# Tuning a minibinder against a LysR substrate-binding domain

The target is a LysR substrate binding domain-containing protein from Parafannyhessea umbonata, and the sequence used may cover just one domain of it.

Target sequence: MLRRRVVELGVVRTPFAGEGLECRYADPEPMVAVIPRGMSCGERADVVGLEELSAAPLVIYRRFEKILERLFAQAGLPEFVACVNDDARTTCAWACKGLGVGLVPESFLELMSLEGATVKRVDEDSLVTRMAVVWPKGRDLSPLAERFVSMFEAAYAPEAAGDEAADDGTAGRAAES

Starting minibinder, 63 residues: MEPRIVIRPNENVSIRLYYDEEKGRFVIAVPDEDDDEPSEAVIVGKSEEDFLKAAIALPPLVL

Predicted structure:
């Protein structure tokens, strides 16, 4: 009864449809390439571009499938997708086993260590993603939900915790259609 | 009963974080479908603080 007033929060990652939602975004993060040891992908030590990735079998996860397809097509490059997964853990596991170059958000690797692979940044400005907490506009948050949002911002958006840019600028970014 | 937090790795998957009023404990559940019995659940216990710490740690691992 009283608990029916508790606001339900969504936690998502871009891209997502943001119409009608309040959004609190984590700091933007790049994608990284998880390269099997023994496979070469580019000559630069710490970065790869779309041309190098176009020459490799890719292990990606579903959220980024359409974005990657669009990026390679716009660059006039072929794309070889060896595997599509539902999460970063499985993607990294396949890359570590040598199936192909895995593409995951940078924040995933900060929590894990990899055996059997090396890591390079993906040098593509448009291949950037953000986690977000979302809820319907006009809905009041419960005290617990407010605590979660505050903790989320402190953990993943430390620059934005006292800054106006994340609250304002990311709404325009989420509305791409 | 719930602060209900839903983490959505994609359109077809949700991880639901809530308080189970009948059993008096916080739960993290990974159901195949929102309304079905969860295919996997983690019992967090009675501590709201432990629940929030677990809930905050999940997004980078699953998104």
């Amino acid at each position: 009864m009283l608990r029916r007033r508790v606001v339900e929060l969504g936690v998502v990652r871009t891209p997502f449809a943001g119409e009608g939602l309040e959004c609190r975004y984590a700091d933007p993060e790049p994608m990284v390439a998880v390269i099997p040891r023994g496979m070469s992908c580019g000559e630069r030590a710490d970065v790869v571009g779309l041309e190098e990735l176009s020459a490799a079998p890719l292990v990606i996860y579903r959220r980024f499938e359409k974005i990657l397809e669009r990026l390679f097509a716009q660059a006039g490059l072929p794309e070889f997708v060896a595997c599509v997964n539902d999460d970063a853990r499985t993607t990294c596991a396949w890359a570590c086993k040598g199936l192909g170059v895995g593409l995951v958000p940078e924040s995933f690797l900060e929590l894990m260590s990899l055996e059997g692979a090396t890591v390079k940044r993906v040098d593509e400005d448009s291949l950037v993603t953000r986690m977000a907490v979302v809820w319907p506009k006009g809905r009041d948050l419960s005290p617990l939900a407010e605590r979660f949002v505050s903790m989320f911002e402190a953990a993943y958006a430390p620059e934005a915790a006292g800054d106006e840019a994340a609250d304002d600028g990311t709404a325009g970014r989420a509305a791409e259609s | 009963m719930e602060p209900r937090i839903v983490i959505r790795p994609n359109e077809n998957v949700s991880i639901r974080l809530y308080y189970d009023e009948e059993k008096g404990r916080f739960v993290i559940a990974v159901p195949d479908e929102d309304d079905d019995e969860p295919s996997e659940a983690v019992i967090v216990g009675k501590s709201e603080e432990d629940f929030l710490k677990a809930a905050i740690a999940l997004p980078p691992l699953v998104l």

The site combines an exposed strand with a neighbouring helical surface. The binder's first strand pairs with target Leu9 and Val11 through backbone hydrogen bonds, while its helix lies against target Leu144, Arg147, Phe148, Met151, Phe152 and Tyr156. Its tail reaches target Arg13 and Tyr61.

All structures and outcomes here are computed predictions, and real binding may differ. Each round mutates the current lead, initially the starting design, and is compared with it.

## Round 1: P31R+L52Y

Binder Pro31 has no stable target contact, while Leu52, in the helix, nestles among target Leu144, Arg147, Phe148 and Met151. All told, the variant is predicted to bind more weakly and is set aside.

Arg31 makes no lasting contact either. Tyr52 keeps leucine's neighbours and hydrogen-bonds to the backbone of target Leu144, but binder Glu48 leaves that residue and Glu49 loses its salt bridge to target Arg147. The larger ring may disturb how the helix sits.

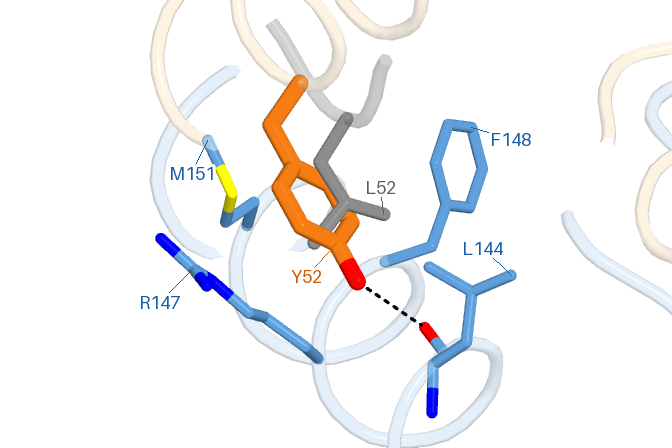
L52Y beside target Leu144, Arg147, Phe148 and Met151, with the old side chain gray, the new one orange and target residues blue. The close-ups each come from a single predicted structure, whose polar contacts are dashed; some don't hold up in repeat predictions, and the text doesn't count them.

## Round 2: R8Q+I56A

Binder Arg8 makes backbone-mediated hydrogen bonds with target Val11 and Arg63, and Ile56 rests against target Phe148, Met151, Phe152 and Tyr156. With these mutations, the binder is expected to bind less readily, so the lead stands.

Gln8 preserves the hydrogen bonds. Ala56 still touches Met151 and bonds to Tyr156, but loses its packing with the aromatic residues. A methyl group is probably too small to cover this hydrophobic patch.

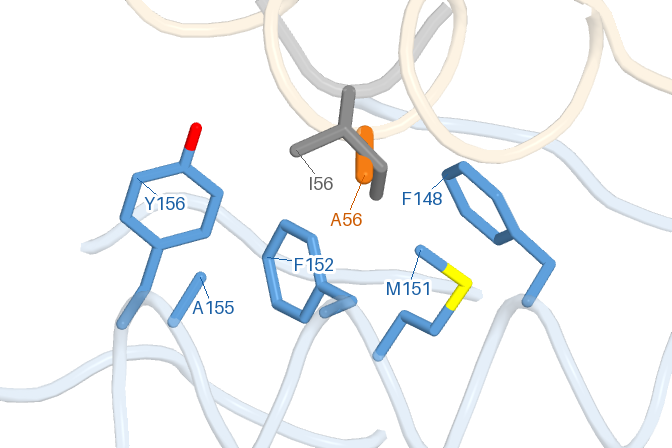
I56A with target Phe148, Met151, Phe152 and Tyr156.

## Round 3: V6F+P60V

Binder Val6 pairs its backbone with target Leu9 and Val11, and Pro60 touches target Leu111, Met131 and Tyr156. The predicted effect on binding is negative, and neither mutation is kept.

Phe6 retains the pairing and adds target Glu8, while Val60 adds target Ser107. However, binder Arg8 loses its bond to target Arg63, and binder Leu63 its packing against target Arg13. Local gains may be outweighed by losses elsewhere.

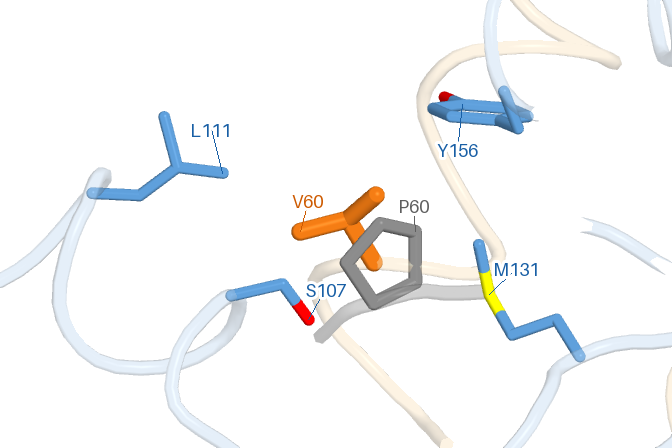
P60V with target Ser107, Leu111, Met131 and Tyr156.

## Round 4: I5W+P60V

Binder Ile5 points from the first strand toward target Leu9 and Phe148, and Pro60 again starts against target Leu111, Met131 and Tyr156. For this binder, the pair helps predicted binding, and the variant becomes the current lead.

Trp5 keeps isoleucine's partners, reaches target Leu144 and Ala145, and hydrogen-bonds to target Glu8. Val60 retains only Tyr156. Tryptophan is the likelier contributor, since its broad ring can bridge the target's strand and helix while offering a hydrogen-bond donor, but it is not tested alone.

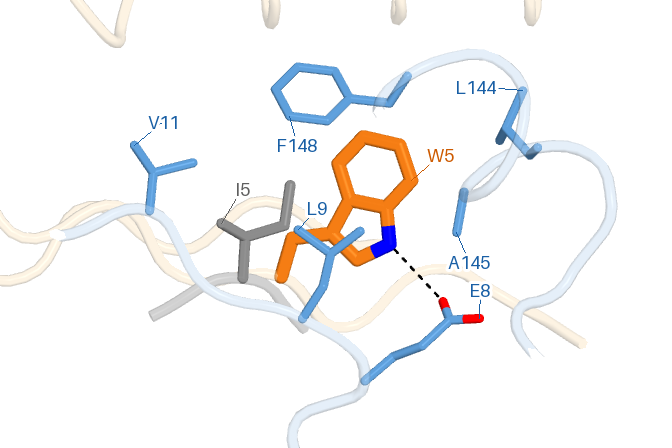
I5W with target Glu8, Leu9, Leu144, Ala145 and Phe148.

## Round 5: L52M+A57G

Binder Leu52 sits among target Leu144, Arg147, Phe148 and Met151, whereas Ala57 only grazes target Tyr156. Overall, the variant is predicted to bind far more weakly and is dropped.

No reliable binding arrangement emerges, so there are no new contacts to inspect. Methionine is more flexible than leucine and glycine tends to destabilize helices, so either could be responsible.

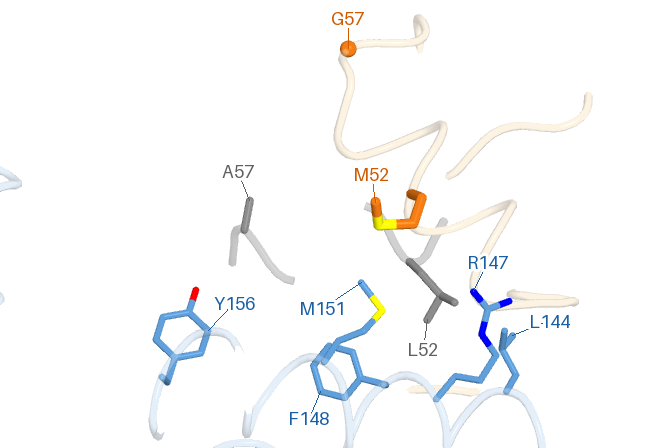
L52M+A57G with target Leu144, Arg147, Phe148, Met151 and Tyr156.

## Round 6: L52G+A55V

Binder Leu52 is changed together with Ala55, which lies a helical turn away against target Phe148. So altered, the binder is expected to bind much less readily, and the lead is unchanged.

Its placement on the target is uncertain. Glycine plausibly leaves a hole where leucine was, while branched valine may crowd the space beside Phe148.

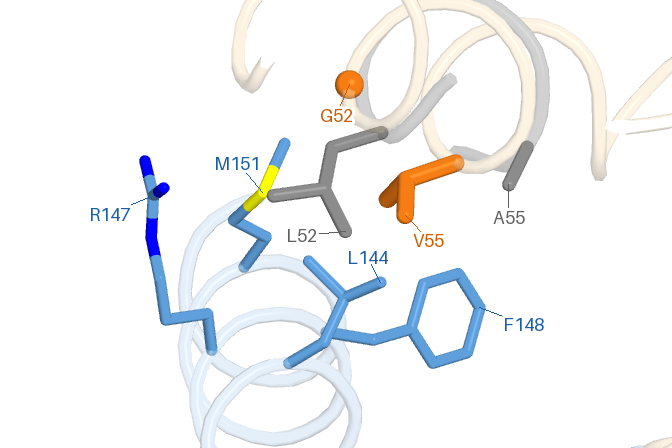
L52G+A55V with target Leu144, Arg147, Phe148 and Met151.

## Round 7: R8K+F26Y

Binder Arg8 pairs with target Val11, and Phe26, in the third strand, touches target Leu144. The computed effect on binding is roughly neutral, and the lead stays.

Lys8 and Tyr26 reproduce those contacts. That makes chemical sense, as the pairing uses backbone atoms and tyrosine preserves the aromatic ring.

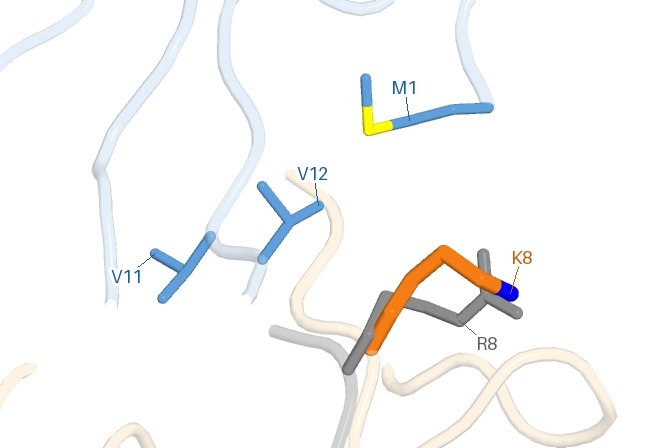
R8K with target Val11 and Val12.

## Round 8: L52F+P59V

Binder Leu52 covers the patch around target Phe148, and Pro59 contacts target Val11, Met131, Phe152 and Tyr156. Here the mutations severely hinder predicted binding and are discarded.

The variant cannot be placed with confidence. Both replacements are hydrophobic, which suggests that shape matters as well as oiliness, though their effects cannot be separated.

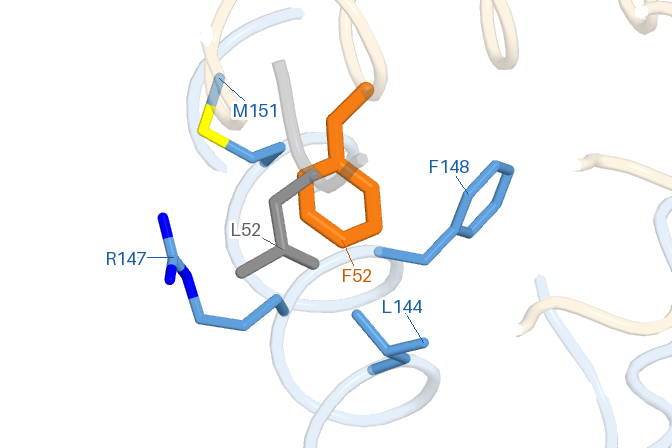
L52F with target Leu144, Arg147, Phe148 and Met151.

## Round 9: V6L+D36E

Binder Val6 leans on target Val7 while pairing with target Leu9 and Val11. Asp36 lies in a binder loop with no persistent target contact. Taken together, the mutations are predicted to weaken binding greatly, and the lead holds.

No dependable complex is obtained. Leucine favors strands less than valine does and might loosen the pairing, but this is conjecture.

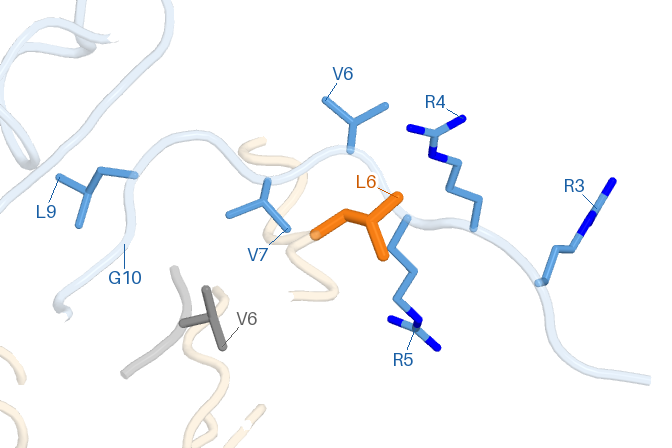
V6L with target Val7, Leu9 and Gly10.

## Round 10: V6F+V62W

Binder Val6 sits beside target Val7, while Val62, in the tail, touches target Val12 and Arg13 and hydrogen-bonds to the latter. Carrying this pair, the binder is expected to bind about as before, so it is not adopted.

Phe6 keeps the strand pairing and adds target Gly10. Trp62 moves to target Asp86 and Asp87, and binder Leu63 loses its bond to target Tyr61. Gains and losses may cancel.

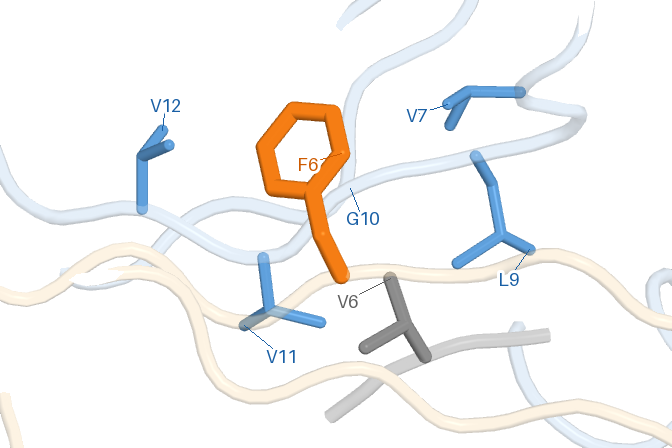
V6F with target Val7, Leu9, Gly10 and Val11.

## Round 11: D36E+P59A

Binder Asp36 has no regular partner on the target, while Pro59 meets target Val11, Met131, Phe152 and Tyr156. The modelled effect on binding is about neutral, leaving the lead in place.

Glu36 stays uninvolved and Ala59 merely brushes Val11 and Met131. Binder Val60 and Leu61 pick up target Met131 and Arg89, respectively, perhaps compensating. The tolerance of D36E here points toward V6L as the trouble in round 9.

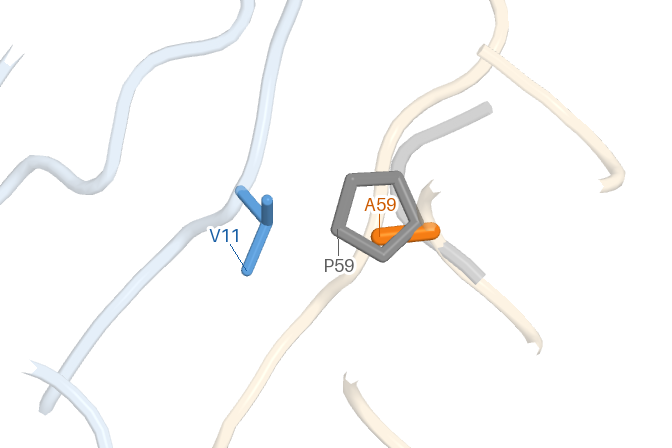
P59A beside target Val11.

## Round 12: M1S+R4Q

Binder Met1 touches target Ser142, and Arg4 lies against target Val6 while pairing with target Glu8. For this design, the mutations help predicted binding, and both enter the current lead.

Ser1 now touches target Val6. Gln4 contacts target Arg5 and Val7 and pairs with both Val6 and Glu8. Binder Glu2 also pairs with target Val6, extending the shared sheet, and binder Glu2 and Tyr18 meet target Arg5. Removing a positive charge may ease the approach to this arginine-rich segment, although M1S could contribute too.

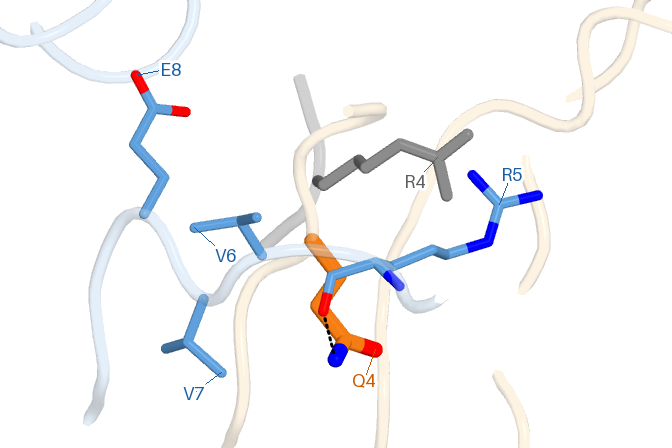
R4Q with target Arg5, Val6, Val7 and Glu8.

## Round 13: F51Y+A55G

In the binder's helix, Phe51 touches target Leu144 and Ala55 touches target Phe148. On balance, the variant is predicted to bind far more weakly and is not retained.

The prediction offers no trustworthy arrangement. Tyrosine may put a hydroxyl in hydrophobic surroundings, while glycine removes a methyl group and could loosen the helix.

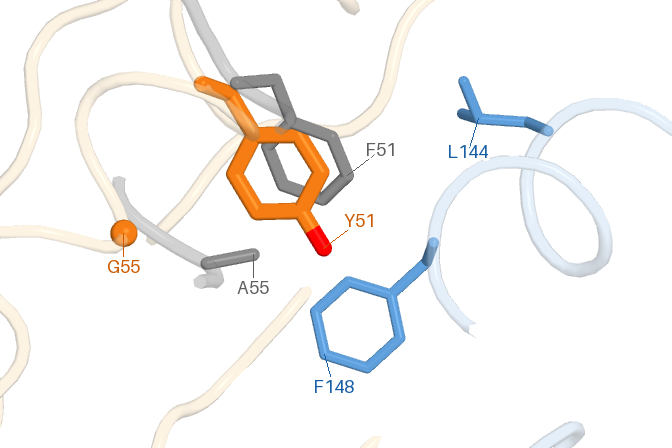
F51Y+A55G with target Leu144 and Phe148.

## Round 14: Q4E+W5L

Binder Gln4 contacts target Arg5 and Val7, while Trp5 spans target Glu8, Leu9, Leu144, Ala145 and Phe148. With both replaced, the binder is expected to bind much less readily, and the lead remains.

Glu4 keeps its backbone pairing but loses Val7. Leu5 reaches only Leu9 and Phe148, as the original isoleucine did, and binder Phe26 and Phe51 lose target Leu144. This fits the idea that tryptophan ties the strand and helical contacts together.

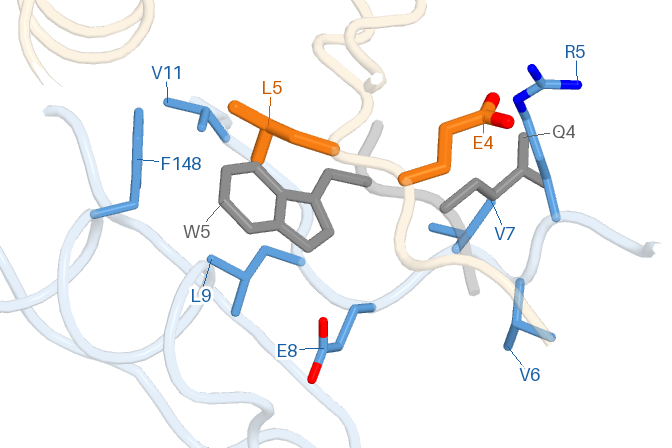
Q4E+W5L with target Arg5, Val7, Glu8, Leu9 and Phe148.

## Round 15: R16W+A55T

Binder Arg16 lies near the like-charged target Arg5, and Ala55 sits against target Phe148. The predicted effect on binding is strongly negative, so the pair is rejected.

Trp16 finds target Val7, but Thr55 scarcely reaches Phe148, and binder Ser1 and Glu2 lose their hold on the start of the target chain. Any relief of charge repulsion seems outweighed, perhaps by ring bulk or by threonine's poor fit in the helix.

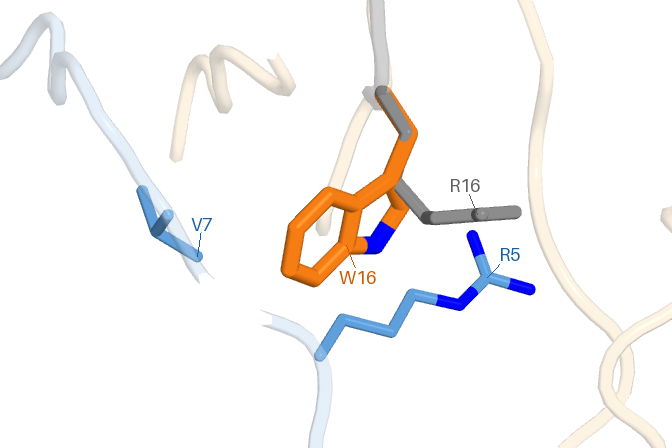
R16W with target Arg5 and Val7.

## Round 16: W5F+L61Y

Binder Trp5 bridges the target's strand and helix, while Leu61 lightly brushes target Arg89, Phe108 and Leu111. In this binder, the pair greatly hinders predicted binding and is left behind.

The binder shifts. Tyr61 settles against Arg89 and Leu111, but Phe5 has no stable contact, and binder Val13 now pairs with target Val11. Phenylalanine lacks tryptophan's reach and hydrogen-bond donor, which may let the strand slip.

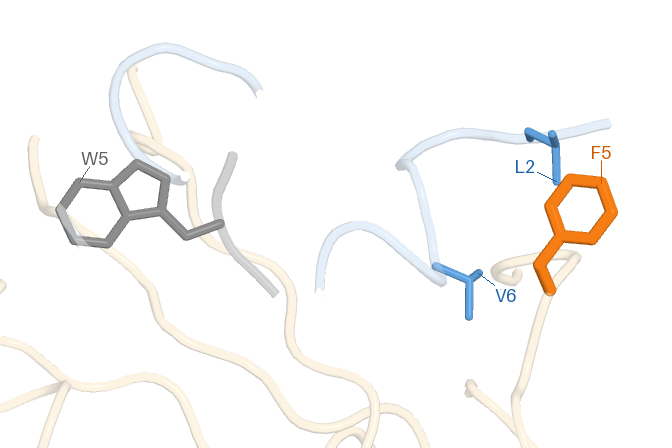
W5F with target Leu2 and Val6.

## Round 17: P31R+L63T

Binder Pro31 makes no lasting target contact. The terminal Leu63 touches target Val11, Val12 and Met131, with hydrogen bonds to target Arg13 and Tyr61. All told, the variant is predicted to bind more strongly and becomes the current lead.

Arg31 remains uninvolved. Thr63 keeps those hydrogen bonds, adds one to target Arg63, and now rests against target Ala88 and Phe108. A smaller, polar residue may suit this partly polar spot, though an indirect effect of Arg31 is possible.

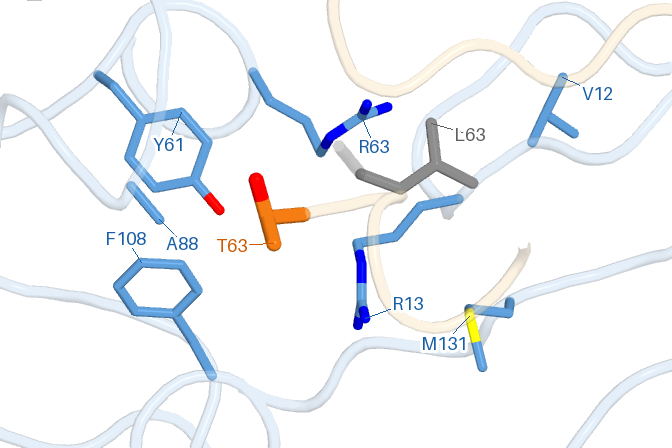
L63T with target Arg13, Tyr61, Arg63, Ala88 and Phe108.

## Round 18: V6F+S14V

Binder Val6 touches target Val7 and pairs with target Leu9 and Val11, while Ser14 has no consistent target contact. Thus modified, the binder is expected to bind far less readily, and the lead is kept.

The binder adopts a different position, with Phe6 disengaged and Val14 against target Glu8. Phe6 preserved the pairing in rounds 3 and 10, so its effect seems to depend on the surrounding sequence, and S14V may matter here.

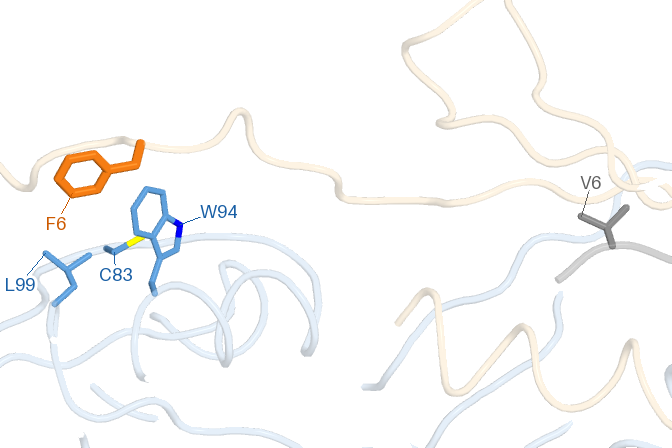
V6F with target Cys83, Trp94 and Leu99.

## Round 19: R8Q+L52Y

Binder Arg8 pairs with target Val11, and Leu52 lies among target Leu144, Arg147, Phe148 and Met151. The computed effect on binding is sharply negative, and neither mutation is carried forward.

No convincing complex results. Gln8 preserved its backbone bonds in round 2, so the tyrosine is the likelier cause.

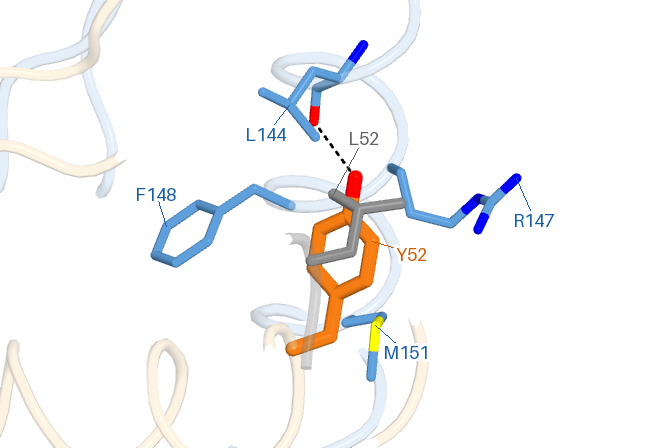
L52Y with target Leu144, Arg147, Phe148 and Met151.

## What this target wants from a binder

The best design is the lead from round 17, carrying M1S+R4Q+I5W+P31R+P60V+L63T. It is predicted to bind far better than the start, with a confidently modelled interface.

Final sequence: SEPQWVIRPNENVSIRLYYDEEKGRFVIAVRDEDDDEPSEAVIVGKSEEDFLKAAIALPVLVT

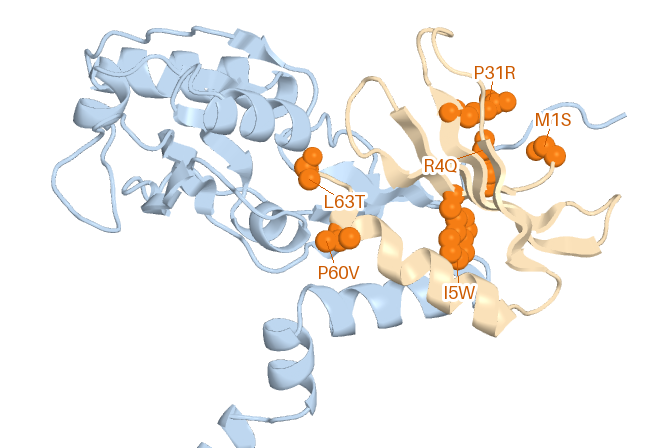
The final complex, with the target pale blue, the binder pale orange and side chains that differ from the start as orange spheres.

Because mutations came in pairs, individual preferences remain inferences. The predictions favor an extended strand, binder positions 2 to 8, paired with the target from Val6 to Val11. Tryptophan at binder position 5 appears central, covering hydrophobic residues while bonding to target Glu8. Neutral glutamine suits position 4, valine is the safest choice at 6, and position 8 tolerates lysine. Binder Glu2, Glu11 and Glu49 supply salt bridges to target Arg5, Arg62 and Arg147, respectively.

Against the target's helical patch, the predictions favor closely fitted hydrophobic side chains: binder Phe51, Leu52, Ala55 and Ile56. Every variant replacing Leu52 or Ala55 fares worse, whether the newcomer is larger or smaller. The tail seems more adaptable, with a small, polar Thr63 favored among target Arg13, Tyr61 and Arg63.

The predictions argue against shrinking Trp5 or Ile56, putting aromatic rings at position 52, introducing glycine into the helix, or adding bulk at the expense of the strand pairing.